The target is a bacterial minor capsid protein: MAKPMRRSLLIHTVEYLEYKGEDDSWGGSDNYAEPVKLERVRIEPKKTFVSNGNGDSVVMQTLLFHDAVHSTPITFKEKSKVIFNGKEMTVSKVSDFYDRSRLHHVEVALV

The starting nanobody, numbered sequentially along its chain: QVQLQESGGGLVQAGGSLRLSCAASGTIRLILKAGWYRQAPGKERELVASILLLTTTNYADSVKGRFTISRDNAKNTVYLQMNSLKPEDTAVYYCAVLAFLRGRPGDPPEYWGQGTQVTVSS

This is the structural model for those sequences.
């Protein structure tokens, strides 16, 4: 089995608000759960190249790594909110990575 | 303990623009959610726009594409940019805020402004 991600690399704490997809008390759609802290995750920037009609540009996006052994247990949901150092981001994609039959870690694309 | 001061209302011709501001003062706590409601004579108060945190917005169908809610984190101020105004946008506009108290984003507003009149003439 592949070893868990090293705990010394899992140095970040974020707040996570799960998307509920229901009406709120304000008269709007789309509600969220109460914020929870996710400890022992890793936030990294990610470069993405995007064409803009005159040429390519570099777009920085954010990736969250969640280790199945060390990170605060949670199941990520698309459209949820992640807050790190006051920056608000939205979960755009959740990718589960297995080692054989066991979940090893999750990569969460944030926009 | 939180006071909301609205400004930016007034009289404008149809097709014009206004920017409403809502400055939160008093205390302390971060604004979790803010929004603008409006009430025309003889009608119920309705949500116009809300913003959760900094970028998660919700709009009434009648204003989508014309109104934009935003906030300035450093000034504890919430804005409503109103473009392409129509006579049916005429109403008293109220700022509403939910402060960060370990509350849930779906909880009702805690604080309300006194309202600012917006009048759109033909």
């Amino acid at each position: 089995m592949a070893k868990p991600m090293r705990r010394s690399l899992l140095i970040h704490t974020v707040e996570y608000l799960e998307y509920k997809g229901e009406d709120d008390s304000w008269g709007g759609s789309d509600n969220y759960a109460e914020p929870v802290k996710l400890e022992r995750v890793r936030i990294e920037p990610k470069k993405t190249f995007v064409s803009n009609g005159n040429g390519d540009s570099v777009v920085m996006q954010t990736l969250l790594f969640h280790d199945a052994v060390h990170s605060t247990p949670i199941t990520f949901k698309e459209k949820s909110k992640v807050i790190f150092n006051g920056k608000e981001m939205t979960v755009s994609k959740v990718s589960d990575f297995y080692d054989r039959s066991r979940l090893h870690h999750v990569e969460v694309a944030l926009v | 303990q939180v006071q909301l001061q609205e400004s930016g209302g007034g009289l404008v011709q149809a097709g014009g623009s206004l920017r409403l501001s809502c400055a939160a003062s008093g205390t302390i706590r971060l604004i979790l959610k803010a929004g603008w409601y409006r009430q025309a004579p003889g009608k119920e108060r309705e949500l116009v726009a809300s913003i959760l945190l900094l970028t998660t917005t919700n709009y009434a169908d009648s204003v989508k594409g014309r109104f934009t809610i935003s906030r300035d984190n450093a000034k504890n101020t919430v804005y409503l940019q109103m473009n392409s105004l129509k006579p049916e946008d005429t109403a008293v506009y109220y700022c509403a805020v939910l402060a960060f108290l370990r509350g849930r984003p779906g909880d009702p507003p805690e604080y309300w402004g006194q309202g600012t009149q917006v009048t759109v003439s033909s």

Nothing here is measured in a lab; every structure and every outcome is a computer prediction.

Q: What does L98N/F100Y do to the binder's CDR3?

A: Computed binding goes up, and this mutant becomes the parent sequence. Phe100 rests against the target's Pro35; Tyr100 keeps that contact and adds a hydrogen bond to the target's Glu15, as its hydroxyl allows. Asn98 only grazes the target's Trp26, where Leu98 packs. Elsewhere, the binder's Arg104 gains a salt bridge to the target's Glu22, while framework Tyr37 loses its hydrogen bond to Trp26's backbone. The hydroxyl plausibly helps, but neither change is tested alone.

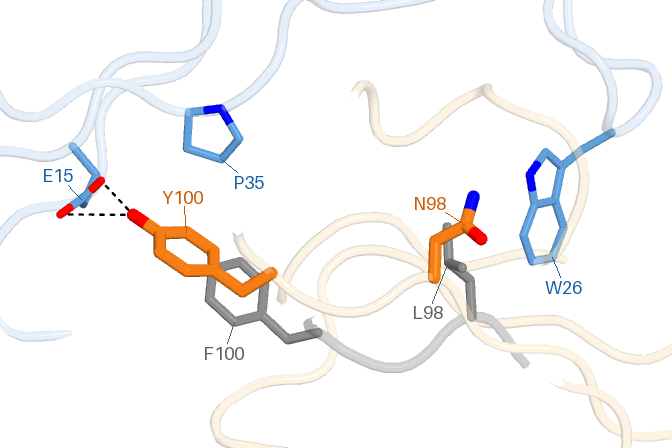
L98N/F100Y near the target's Glu15, Trp26 and Pro35, with old side chains gray, new ones orange and target residues blue. These views use one predicted model apiece and draw its polar contacts as dashes; only those that persist from model to model count as bonds in the text.

Q: How does L52R/L53H fare in CDR2?

A: Predicted affinity falls sharply, with no reliable placement of the binder, so the parent stays. Leu52 lies against the target's Tyr32, and Leu53 against its Lys81, Ile83 and Glu88. More polar side chains probably suit these ring and hydrocarbon surfaces less well.

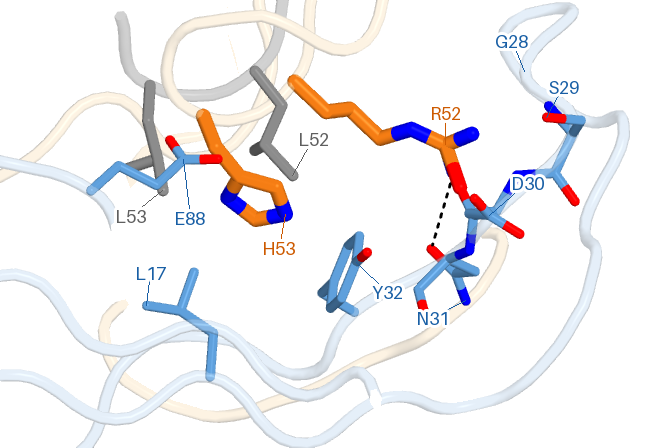
L52R/L53H with the target's Leu17, Asp30, Tyr32 and Glu88.

Q: What about G103M/P105G, in CDR3?

A: It scores far below the parent and is dropped. Gly103 merely brushes the target's Glu34 and Pro35, while Pro105 packs against its Tyr32 and makes a backbone hydrogen bond to its Trp26. The mutant's position is uncertain. Moving a flexible glycine and removing a rigid proline may reshape the loop.

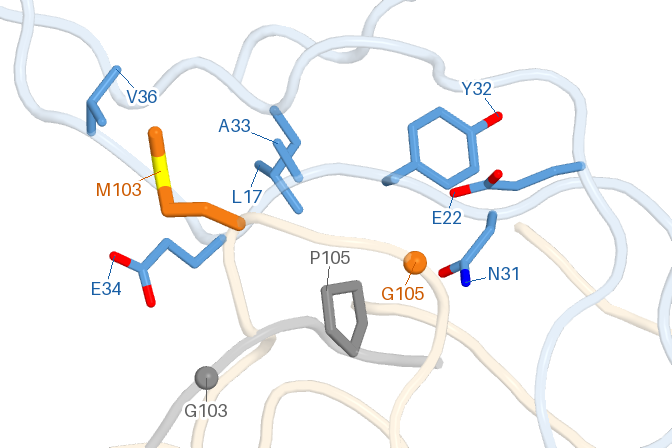
G103M/P105G, overlaid on the parent's pose, near the target's Tyr32, Ala33 and Glu34.

Q: Suppose we make L53A/R104Q, in CDR2 and CDR3?

A: The pair is expected to hurt badly, and we keep the parent. Alanine is probably too short for Leu53's packing against the target's Lys81, Ile83 and Glu88, and neutral glutamine cannot reproduce Arg104's salt bridge to its Glu22. With no dependable model of the complex, either loss could be responsible.

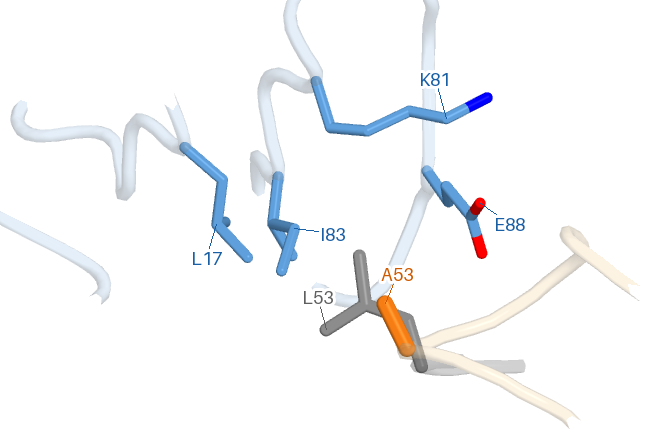
L53A, overlaid on the parent's pose, beside the target's Leu17, Lys81, Ile83 and Glu88.

Q: What happens with E110D, which shortens a CDR3 acid by one carbon?

A: Predicted affinity rises, and we carry the change forward. Glu110 has no lasting contact with the target, whereas Asp110 packs against the target's Trp26. The binder's Gly106 loses a backbone hydrogen bond to the target's Asn31. Since the charge is unchanged, a better fit around the tryptophan is the likelier explanation.

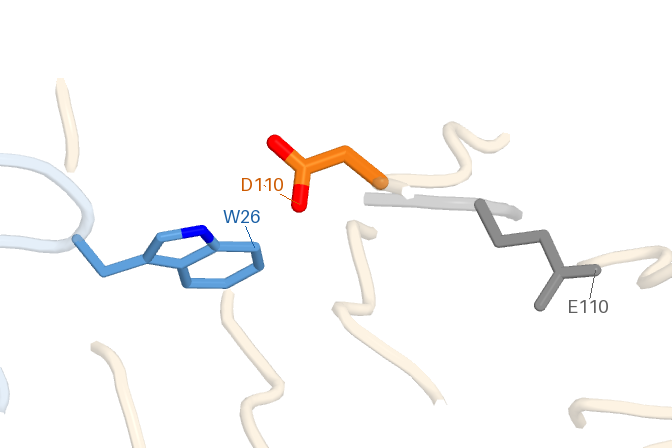
E110D beside the target's Trp26.

Q: Where does K33D/L52Q, in CDR1 and CDR2, leave us?

A: Computed binding goes down steeply, so the parent stands. Lys33 forms a salt bridge with the target's Asp23, packs against its Trp26 and Ser29, and hydrogen-bonds to its Ser29, Asn31 and the backbone of Asp30. Aspartate would bring negative charge into this acidic loop, while glutamine replaces the leucine lying on the target's Tyr32. No trustworthy binding arrangement emerges.

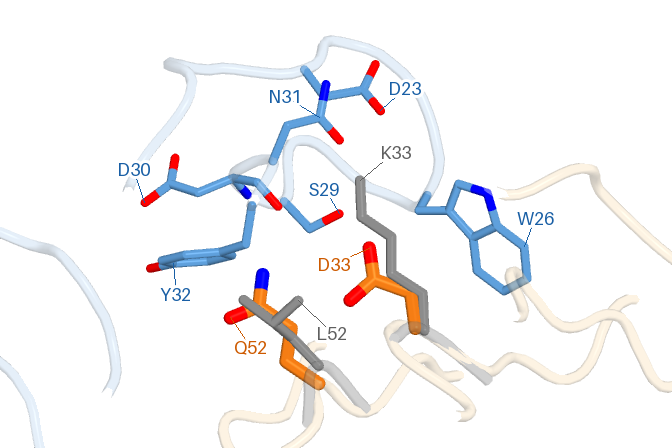
K33D/L52Q, overlaid on the parent's pose, among the target's Asp23, Trp26, Asn31 and Tyr32.

Q: What does R29S/L54N do in those same loops?

A: Predicted affinity decreases greatly, the placement becomes unreliable, and the pair is set aside. Arg29 makes a salt bridge with the target's Glu34 and a hydrogen bond to the backbone of its Pro35. Leu54 packs against the target's Glu88 and hydrogen-bonds to it through the backbone. Small polar replacements may give up anchoring that this particular parent needs.

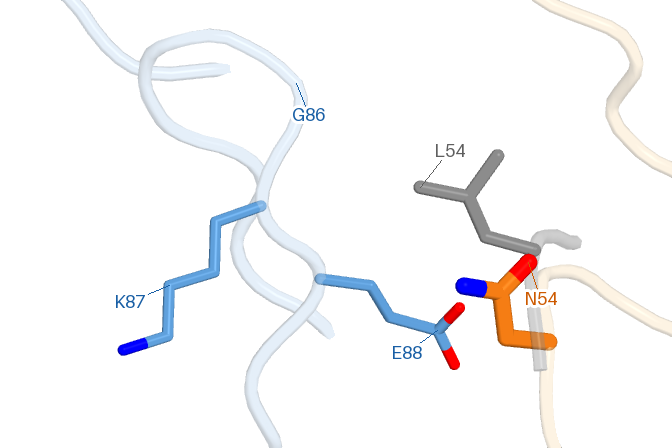
L54N near the target's Gly86, Lys87 and Glu88.

Q: And R29Y/L52D?

A: This mutant scores far below the parent, which we retain. Tyrosine lacks the charge with which Arg29 pairs with the target's Glu34, and aspartate is a poor chemical substitute for Leu52 against the target's Tyr32 ring. These are inferences, since the model cannot settle where the mutant sits.

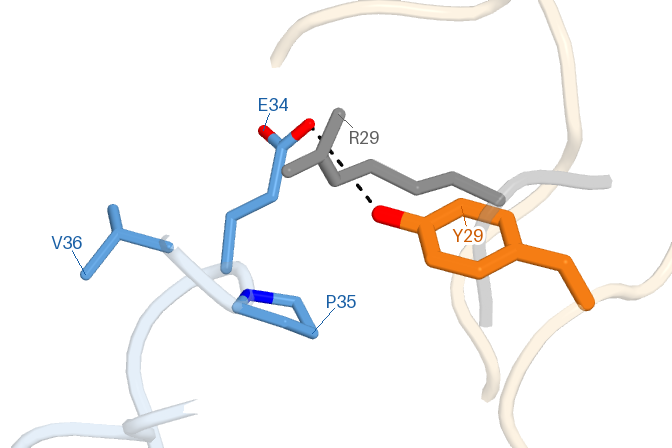
R29Y near the target's Glu34, Pro35 and Val36.

Q: How does L53I/D110L, in CDR2 and CDR3, compare?

A: Predicted affinity falls a long way, and neither change is kept. Ile53 retains Leu53's packing against the target's Lys81 and Glu88 and also reaches its Leu17 and Tyr32. Leu110 lies against the target's Trp26, as Asp110 does, and the binder's Leu54 picks up the target's Ile83. The contacts don't explain the drop: touching more residues need not make a better design.

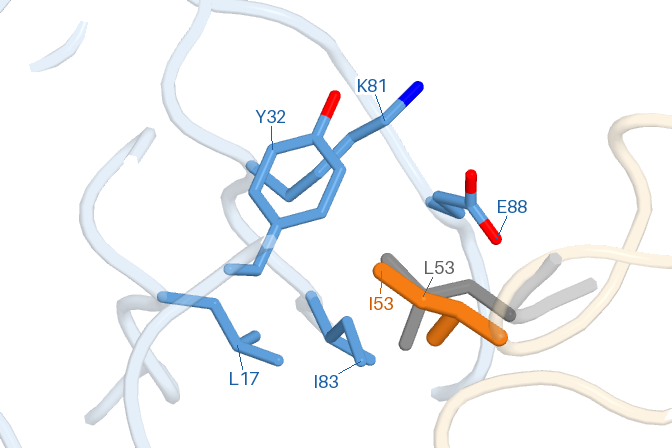
L53I among the target's Leu17, Tyr32, Lys81, Ile83 and Glu88.

Q: What comes of K33V/V97W, in CDR1 and CDR3?

A: Computed binding goes down heavily, leaving no convincing complex, and the parent is unchanged. Valine can offer neither Lys33's salt bridge to the target's Asp23 nor its side-chain hydrogen bonds. Val97 hardly meets the target's Trp26, and a bulky tryptophan there might crowd its neighbours.

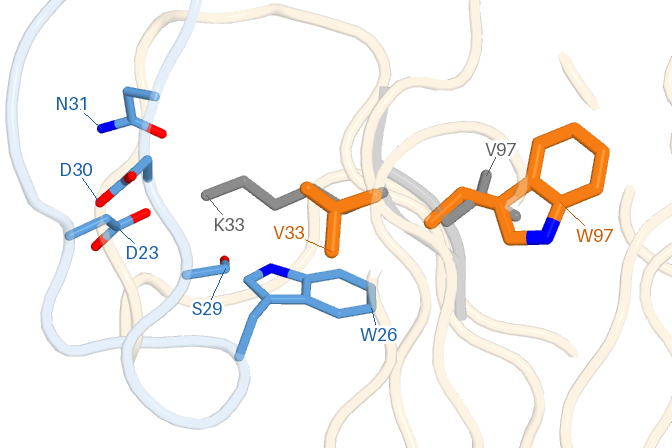
K33V/V97W, overlaid on the parent's pose, near the target's Asp23, Trp26 and Asn31.

Q: What if we try A34V/L54K, in CDR1 and CDR2?

A: The combination is expected to hurt severely and is discarded. Ala34 only skims the target's Trp26, and valine's branch may be hard to accommodate. Lysine in place of Leu54 might seem a natural partner for the target's Glu88, but the target's Lys87 is adjacent. The prediction is too uncertain to show a new pairing or single out a cause.

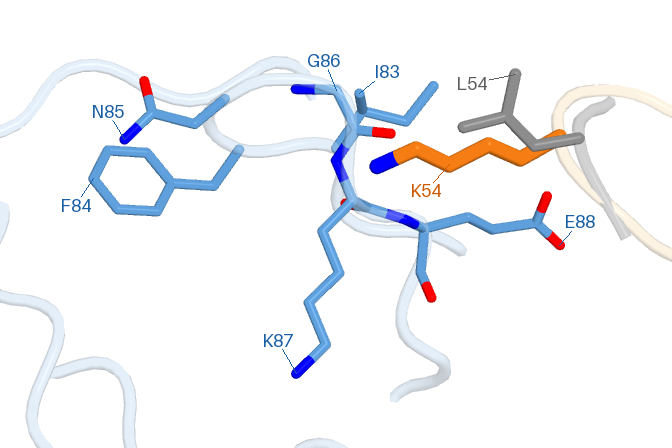
L54K, overlaid on the parent's pose, near the target's Ile83, Lys87 and Glu88.

Q: What does K33Q do by itself in CDR1?

A: Predicted affinity decreases drastically, so Lys33 stays. This single change is enough to leave the binder without a reliable position. Glutamine can donate hydrogen bonds, but it is shorter and cannot form the salt bridge with the target's Asp23. Together with the aspartate and valine mutants, this suggests that the site needs lysine's charge and reach.

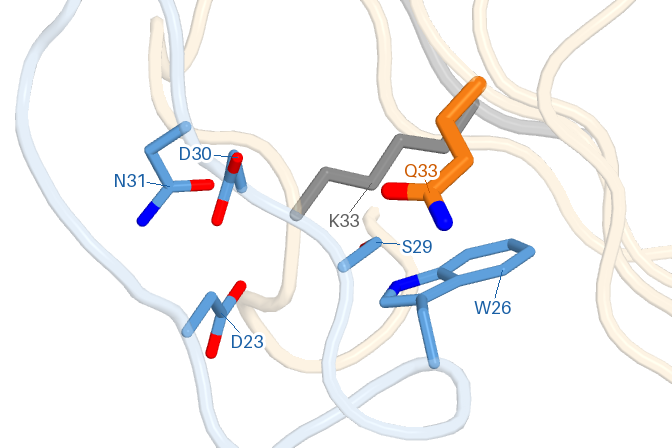
K33Q, overlaid on the parent's pose, among the target's Asp23, Trp26, Ser29, Asp30 and Asn31.

Q: How about tyrosines in CDR1 and CDR2, with R29Y/L52Y?

A: The mutant scores far below the parent and is not kept. Arg29's salt bridge to the target's Glu34 is forfeited, and although Tyr52 could in principle stack on the target's Tyr32, no credible arrangement appears. Leucine's compact, nonpolar shape may fit best, though position 52 is never changed alone.

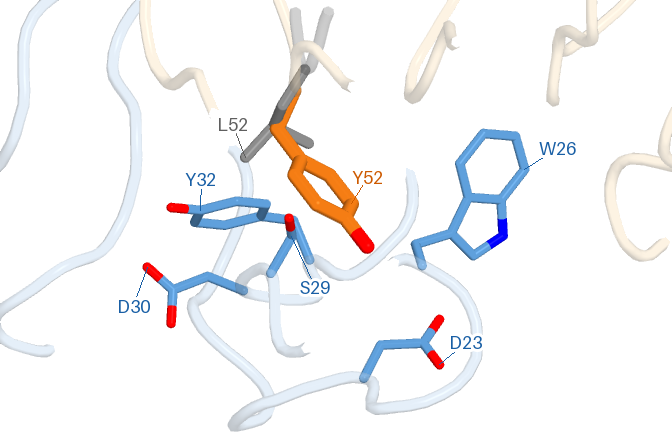
L52Y near the target's Trp26, Ser29, Asp30 and Tyr32.

Q: What is the effect of T56Y/P105L, in CDR2 and CDR3?

A: Computed binding goes down markedly, and the parent remains. By now Thr56 only brushes the target's Lys81 and Glu88, and Pro105 its Glu34. Such light contacts hardly explain why the mutant cannot be placed reliably. Both Pro105 mutants do remove a constraint on the backbone, so loop shape may matter.

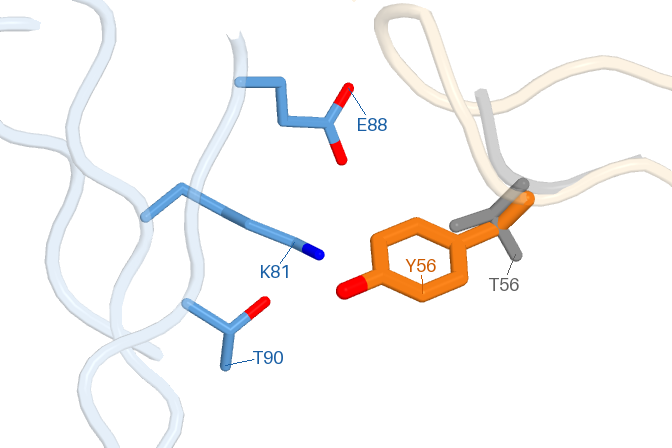
T56Y, overlaid on the parent's pose, near the target's Lys81, Glu88 and Thr90.

Q: What does L30F/P109Y do in CDR1 and CDR3?

A: Predicted affinity increases, making this the new parent sequence. Leu30 packs against the target's Pro35, and the larger Phe30 reaches both Pro35 and Leu17, a nonpolar patch suited to its ring. Neither proline nor tyrosine at 109 holds a consistent target contact. Elsewhere, the binder's Leu54 gains packing on the target's Ile83, and its Tyr37 loses packing on Trp26. Phe30 is the more visible explanation, but an indirect effect of Tyr109 is possible.

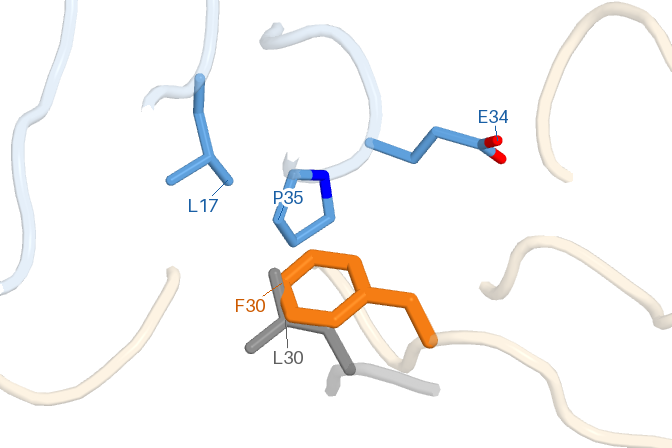
L30F with the target's Leu17, Glu34 and Pro35.

Q: What does R29S/L54N do on this parent?

A: This time computed binding goes up, and both changes are kept. Ser29 hydrogen-bonds to the target's Glu34, replacing Arg29's salt bridge. Asn54 gives up Leu54's packing on the target's Ile83 but keeps the backbone hydrogen bond to its Glu88. The binder's Ser50 and Thr55 gain packing against the target's Trp26 and Glu88, respectively. Only L30F/P109Y separates this parent from the one on which the same pair scores so poorly. Perhaps Phe30's added anchoring makes the arginine dispensable.

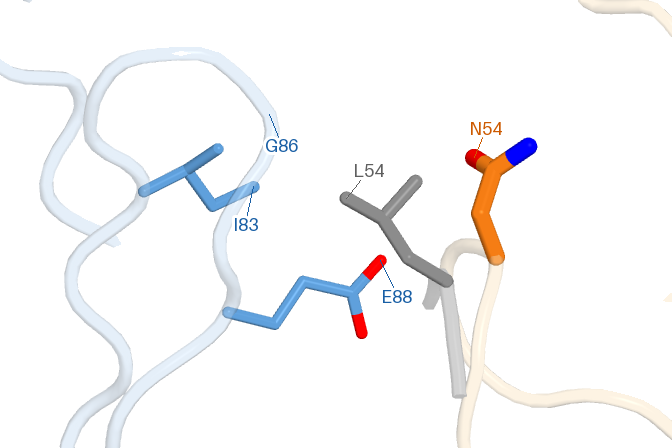
L54N near the target's Ile83, Gly86 and Glu88.

That mutant is the best overall, scoring far above the start with a confidently predicted interface. It carries R29S/L30F/L54N/L98N/F100Y/P109Y/E110D: QVQLQESGGGLVQAGGSLRLSCAASGTISFILKAGWYRQAPGKERELVASILLNTTTNYADSVKGRFTISRDNAKNTVYLQMNSLKPEDTAVYYCAVNAYLRGRPGDPYDYWGQGTQVTVSS

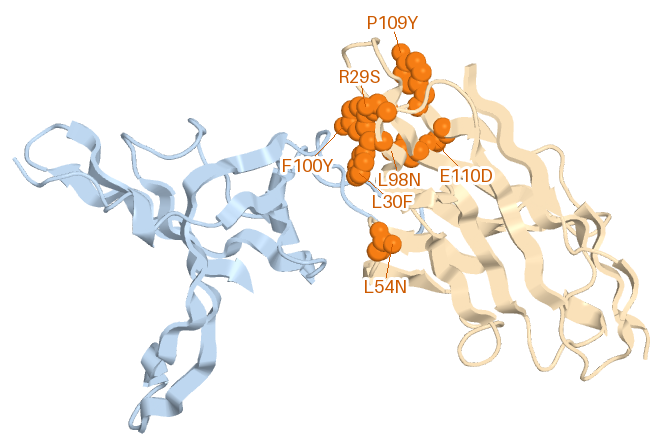
The final complex, with the target pale blue, the binder pale orange and side chains that differ from the start as orange spheres.

What does this target want from a binder? The predictions favor, most clearly, a lysine at binder position 33, whose charge and length suit the target's Asp23 and the loop from Ser29 to Asn31. They favor enclosing the target's Trp26 with the binder's Tyr37, Leu47, Ser50, Ala96, Asn98 and Asp110, where aspartate outperforms glutamate.

They also favor aromatic side chains at binder positions 30 and 100, covering the target's Leu17 and its stretch from Tyr32 to Pro35, though each arrives with a second change. In CDR2, the favored design has Leu52 on the target's Tyr32, Leu53 on its Lys81 and Glu88, and backbone hydrogen bonds from positions 54 and 55 to Glu88.

Avoid neutralizing or reversing Lys33's charge and, on the weaker evidence of paired changes, replacing Leu52, Leu53 or Pro105. Small polar residues at binder positions 29 and 54 are favored only with Phe30 and Tyr109 present, so judge each change in the sequence that will carry it.